Mutations in a minibinder against a fungal NADAR domain

The site on the NADAR domain-containing protein from Agaricomycetes incertae sedis posed a problem of mixed chemistry. Nonpolar side chains lay among charged groups and exposed backbone, so a binder had to cover greasy surface without leaving buried polar atoms unpaired. The starting design was a helical minibinder of 73 residues that met this site mainly through its second and third helices.

Target sequence: MAAFIQNILVVLPGFSSAETTHHPSSTVGSGDPIYFFDSDKPYFEFTNFSDHIVEYHDLIYPTAEHLFQAFKFMDTDPALAERIRRLPTARMAQQEARKQAHRQRPDWLNVNVSMMDKVLKRKFSQHRSLRHMLRNTGSRELIEDSPIDSFWGIGSDGRGRNELGKALMRLREGLQARRRH

Starting binder sequence: MSLFERAERAYQDYRKLPKGSEEANAALLDALDAIHKELKSGNASDRAKELLERAYRALMDKGDDRDDRRRRR

Co-folded model of the target and the binder:
Amino acid sequence: MAAFIQNILVVLPGFSSAETTHHPSSTVGSGDPIYFFDSDKPYFEFTNFSDHIVEYHDLIYPTAEHLFQAFKFMDTDPALAERIRRLPTARMAQQEARKQAHRQRPDWLNVNVSMMDKVLKRKFSQHRSLRHMLRNTGSRELIEDSPIDSFWGIGSDGRGRNELGKALMRLREGLQARRRH
Amino acid sequence: MSLFERAERAYQDYRKLPKGSEEANAALLDALDAIHKELKSGNASDRAKELLERAYRALMDKGDDRDDRRRRR
């Protein structure tokens, strides 16, 4: 019960997170890479599909995936963004956004990585257990082991861009820098 | 009607709807949105925290969200 309430830190006053001060780990790439993707394996929580709500502008998004997909439409088609937010599952949100891609903001391919950074910053700032998990990865490489997504993950041949893993490593570095202050 | 009373009403509406339906999910989000606003205003009653927990657990109980073969972004 207490851990559950802590997972919903977004609803507490001052949810911009309590500042902590620690000396950072500066070692990059130390240790074996962490591969994450599968819902039944460790580090599924790093995917947008994990059961972690994200608050944005006073609305609750059931998952990070709901928020990410809603960002495609939020400024230019807010009714569609709201429809996506209210879908029951992350998979449905993703499918609807894909179906409606012709309606998305025209600059999406220019901003998709920065919008993922924005989603992850909110997700991790709003869930203490996720911040602890990310910090505890130290400087290990984080790799989304998606068999089909070669942009966000590494794809089936392992040669994909891993942009989600890169975004998580950027967020981790930011958390470590804030601890120095 | 208070934000907490709005949240309670929305949660009771959820309980009357088919589990997993879009309507049930929308009712849970209505409850969570209202509870979020109440807690943000500094009203962190035990009743509000209990309702938040129930609504959050209900929102996360979806059944088919584990089909990894079809996930991509």

Structures and outcomes alike were computed, and none was confirmed by experiment. All mutations were in the binder, and each variant was made from the running best and compared with it.

1. Tyr56Trp and Met60Asn together hurt predicted binding. In helix 3, Tyr56 had rested against target Phe4, Ile8 and Ile53 and hydrogen-bonded to the backbone of target Asp51. Tryptophan kept only Ile53 and added target Leu12, while Asn60 still touched Asp51. The binder shifted, perhaps to accommodate the larger ring, but neither mutation was tested alone.

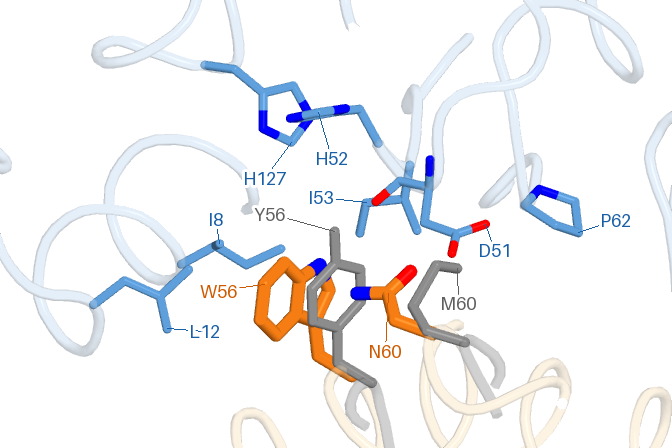
Tyr56Trp and Met60Asn near target Ile8, Leu12, Asp51 and Ile53, with old side chains in gray, new ones in orange and target residues in blue. Dashes in these pictures mark polar contacts in a single prediction; the description keeps to bonds found in a majority of the models.

2. Owing to Lys62Glu, the modelled complex weakened. This loop lysine had donated a hydrogen bond to the backbone of target Pro88, whereas glutamate only grazed Pro88 and neighboring Thr89. A carboxylate cannot donate to a backbone carbonyl, which plausibly accounted for the loss.

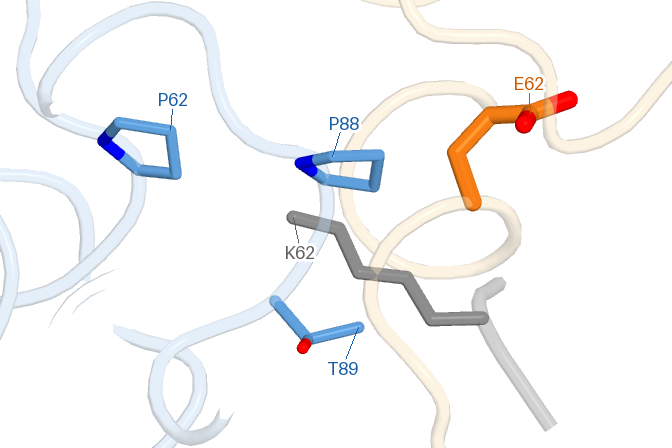
Lys62Glu with target Pro62, Pro88 and Thr89.

3. Once Glu53Tyr and Leu59Ile were introduced, the binder was predicted to hold the target far more loosely. In helix 3, Glu53 had lain against target Met1 and Phe4, and Leu59 against target Pro62. The variant could not be placed reliably on the target, so no new contacts were available to explain the result or assign it to either mutation.

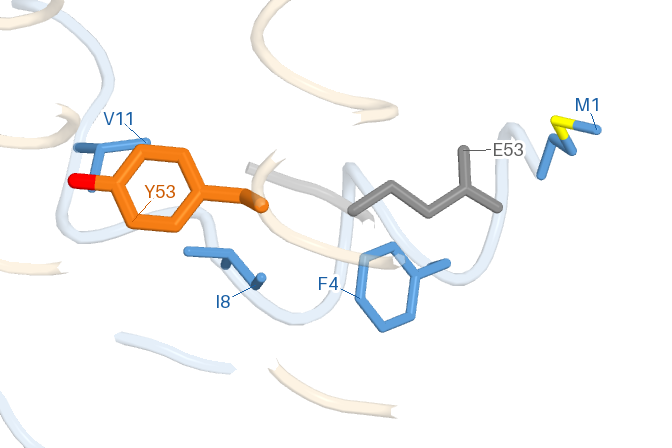
Glu53Tyr, laid onto the earlier design's pose, with target Met1, Phe4, Ile8 and Val11.

4. The variant carrying Asp33Glu and Leu52Val was predicted to bind far worse. In helix 2, Asp33 had formed a salt bridge with target Arg85 and a hydrogen bond to the backbone of target Ile60. The longer glutamate kept the bridge but lost the hydrogen bond. In helix 3, Val52 met target Phe4, whereas leucine had met Ile8. The binder moved, and either change in side-chain length could have been responsible.

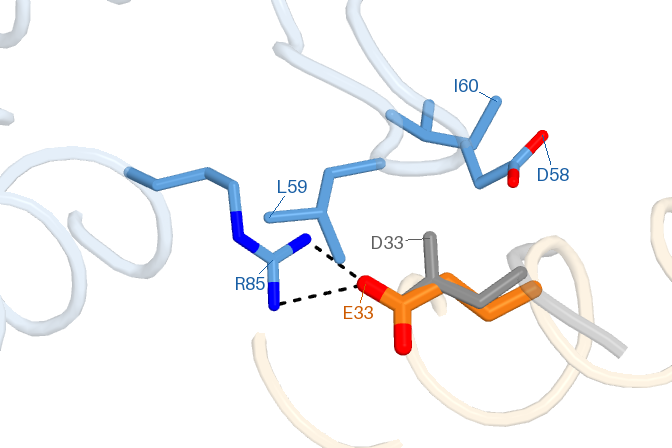
Asp33Glu with target Asp58, Leu59, Ile60 and Arg85.

5. The pairing of Asn25Arg and Lys37Met, both in helix 2, hurt computed binding. Asn25 had hydrogen-bonded to the target backbone at Arg86 and Leu87, and arginine bonded at Leu87 and Pro88 instead. Met37 settled against target Asp58, which lysine had scarcely reached. However, binder Glu22 lost target Pro88, and binder Leu29 lost target Ile60 and Pro62. The lost packing may have outweighed the new contacts.

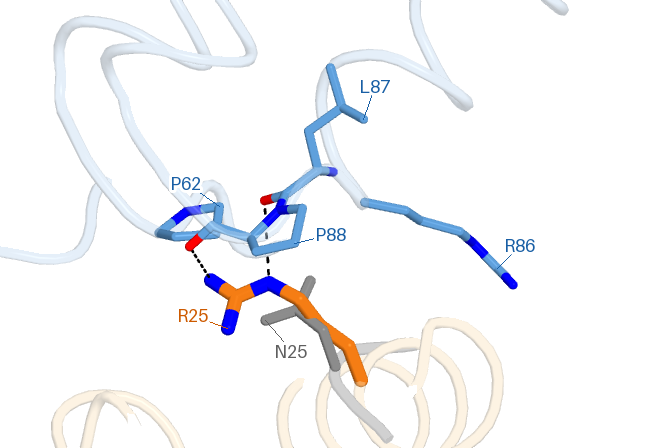
Asn25Arg with target Pro62, Arg86, Leu87 and Pro88.

6. With Asp33Asn, the modelled complex stayed about as stable as before. Asparagine gave up the salt bridge with target Arg85, but kept the hydrogen bond to the Ile60 backbone and lay against target Leu59 and Ile60. This suggested that the charge was dispensable when the backbone bond survived. The starting design remained the running best.

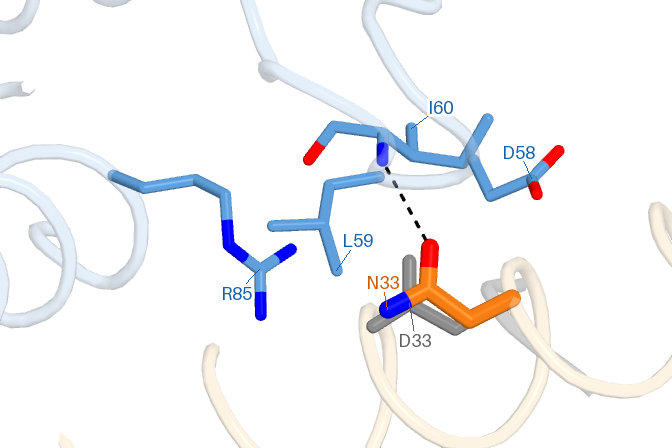
Asp33Asn with target Asp58, Leu59, Ile60 and Arg85.

7. Once Ala26Ser was introduced, the binder was predicted to hold the target more tightly. This helix 2 alanine had only brushed target Arg86, whereas serine hydrogen-bonded to it through both backbone and side chain. A hydroxyl probably suited the spot by offering arginine a partner with little added bulk. This variant became the running best.

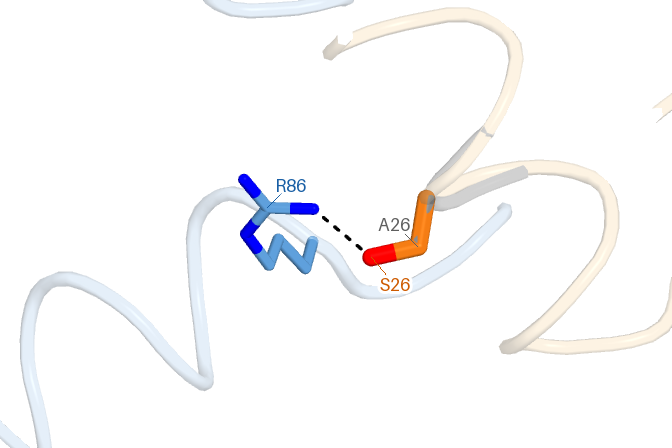
Ala26Ser with target Arg86.

8. The variant carrying Leu39Ile and Arg66Met was expected to bind worse. Ile39 in helix 2 made firmer contact with target Leu9 than leucine had. In helix 4, however, Arg66 had touched target Phe44 and formed a salt bridge with target Asp51, and methionine found no lasting partner. Losing the charge pair was a plausible cause, although it was not isolated.

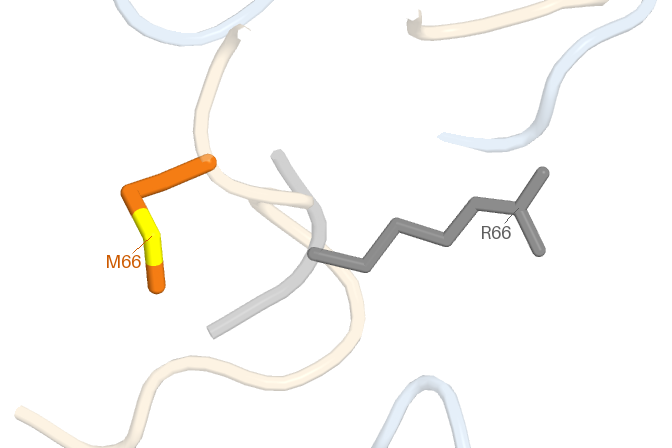
Arg66Met, with the old binder laid onto the new pose and no target residue near enough to draw.

9. The Leu52Met mutation was neutral for predicted binding. The side chain moved from target Ile8 to target Ile5, and binder Asn25 lost its bond to the backbone of target Leu87. One nonpolar contact apparently substituted for another, and the mutation was not carried forward.

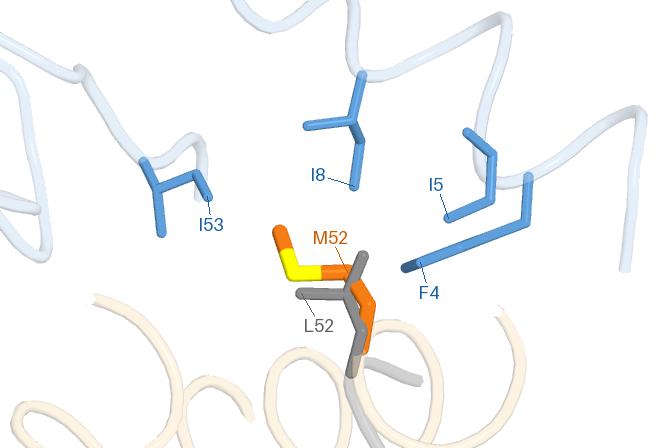
Leu52Met with target Phe4, Ile5, Ile8 and Ile53.

10. Owing to Tyr56Phe, the computed complex weakened. The ring kept target Ile8 and Ile53 but exchanged Phe4 for Leu12, and binder Asp33, His36 and Glu53 each lost a packing partner. Tyr56 showed no hydrogen bond in the running best, so a broken bond could not be assumed. Its hydroxyl may instead have helped to position the ring.

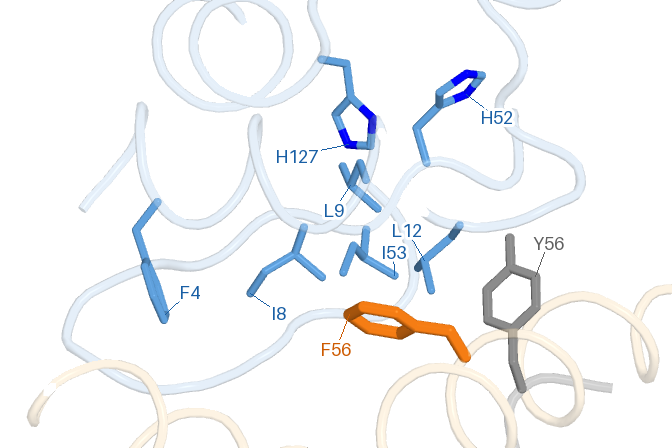
Tyr56Phe with target Phe4, Ile8, Leu12 and Ile53 among the surrounding residues.

11. Once Ser26Trp was introduced, the binder was predicted to hold the target far more loosely. Tryptophan leaned on target Arg86 and kept the backbone hydrogen bond, but the side-chain bond disappeared. Nearby, binder Glu22, Asn25 and Leu29 lost contacts with target Pro88, Leu87 and Ile60, respectively. The bulky indole probably disturbed the seating of helix 2.

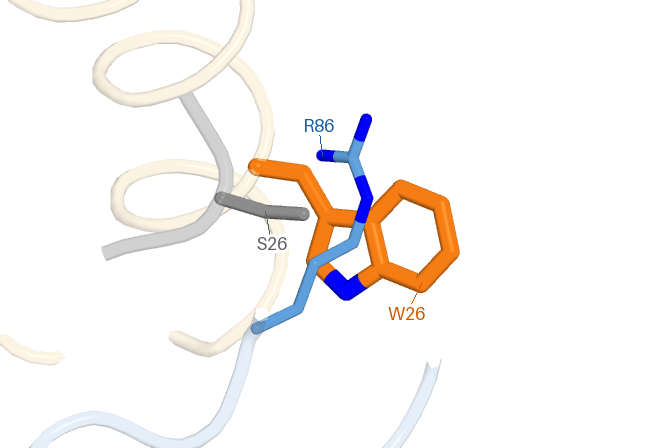
Ser26Trp with target Arg86.

12. The variant carrying Asp33Asn and Leu52Phe was predicted to bind better. Asn33 lost the salt bridge with target Arg85 but hydrogen-bonded to the target backbone at Asp58 as well as Ile60. Phe52 left target Ile8 and spread across Phe4, Ile5 and Leu9, a nonpolar patch suited to a broad ring. The earlier neutrality of Asp33Asn pointed toward phenylalanine as the cause, but that test preceded Ala26Ser, and a joint effect remained possible. Both mutations entered the running best.

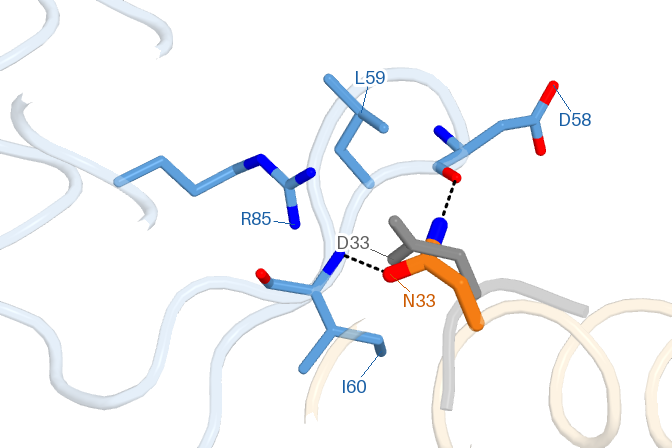
Asp33Asn beside target Asp58, Leu59, Ile60 and Arg85.

13. Leu29Phe and Arg71Leu together severely hurt predicted binding. Leu29 in helix 2 had nestled among target Ile60, Pro62 and Arg86, while Arg71 in helix 4 had lain against target Phe37 and Phe49. No dependable arrangement of the complex emerged. Crowding by phenylalanine and loss of arginine's contacts with aromatic rings therefore both remained conjectures.

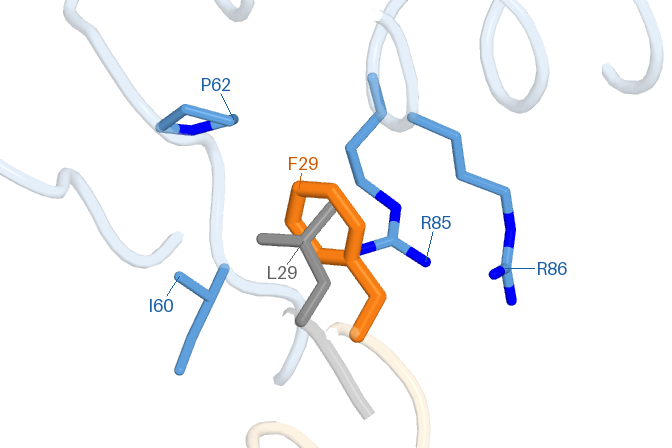
Leu29Phe with target Ile60, Pro62, Arg85 and Arg86.

14. Owing to Lys62Met, the modelled complex weakened. Lysine had rested on target Pro88 in the running best, whereas methionine made no persistent contact. Since glutamate had also fared worse here, the positively charged amine seemed to matter, and a long flexible chain alone did not replace it.

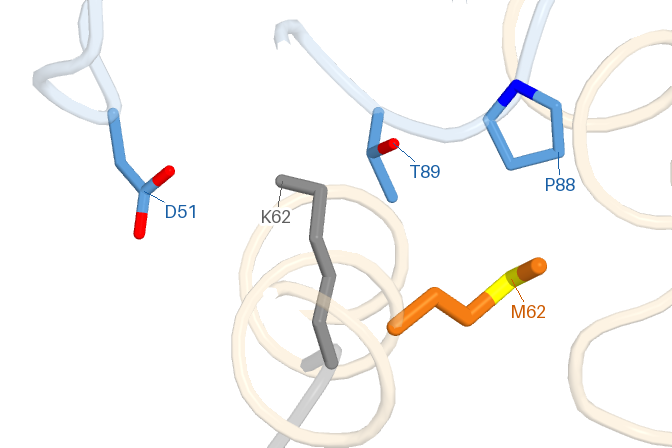
Lys62Met with target Asp51, Pro88 and Thr89.

15. Once Asn25Thr was introduced, the binder was predicted to hold the target more tightly. Threonine stayed against target Pro88 but gave up the hydrogen bonds to the target backbone at Arg86 and Leu87, and binder Phe52 lost target Phe4. These contacts did not explain the gain. The variant became the running best.

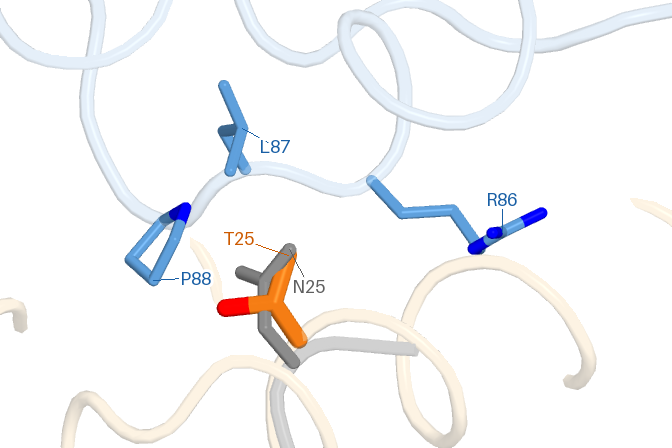
Asn25Thr with target Arg86, Leu87 and Pro88.

The best design overall combined Asn25Thr, Ala26Ser, Asp33Asn and Leu52Phe. It was predicted to bind far better than the starting design, and its interface was modelled with confidence.

Final binder sequence: MSLFERAERAYQDYRKLPKGSEEATSALLDALNAIHKELKSGNASDRAKELFERAYRALMDKGDDRDDRRRRR

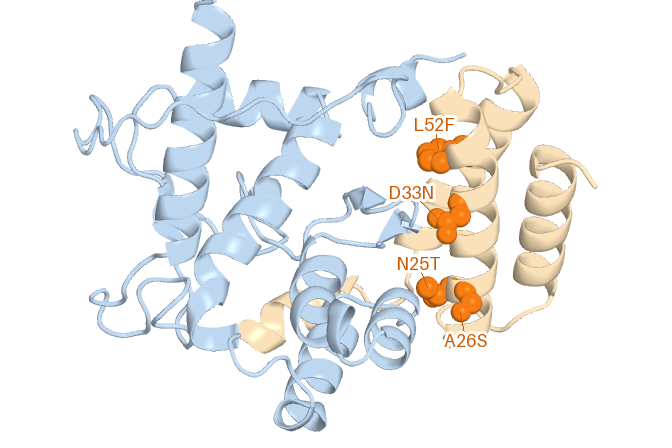
The whole final complex, with the target in pale blue, the binder in pale orange and side chains that differ from the start as orange spheres.

Along binder helix 2, the predictions favored compact polar residues facing target Arg86 to Pro88: threonine at position 25 and serine at 26, although the serine showed only packing in the final model. Binder Leu29, Leu32 and His36 covered target Ile60. Position 33 was best served by a short side chain able to hydrogen-bond to that residue's backbone, with no apparent need for charge.

Along helix 3, they favored phenylalanine at 52, paired with Asn33, and tyrosine at 56. In the final model these rings together covered target Phe4, Ile5, Ile8 and Ile53. In the following loop, lysine was preferred at 62, beside target Pro88.

The predictions argued most directly against a bulky residue at binder position 26, removal of the Tyr56 hydroxyl, and an acidic or nonpolar replacement for Lys62. Larger side chains at 25, 29, 33 and 56, valine at 52, the changes tried at 53 and 59, and loss of Arg66 or Arg71 also warranted caution, although each was tested only alongside another mutation.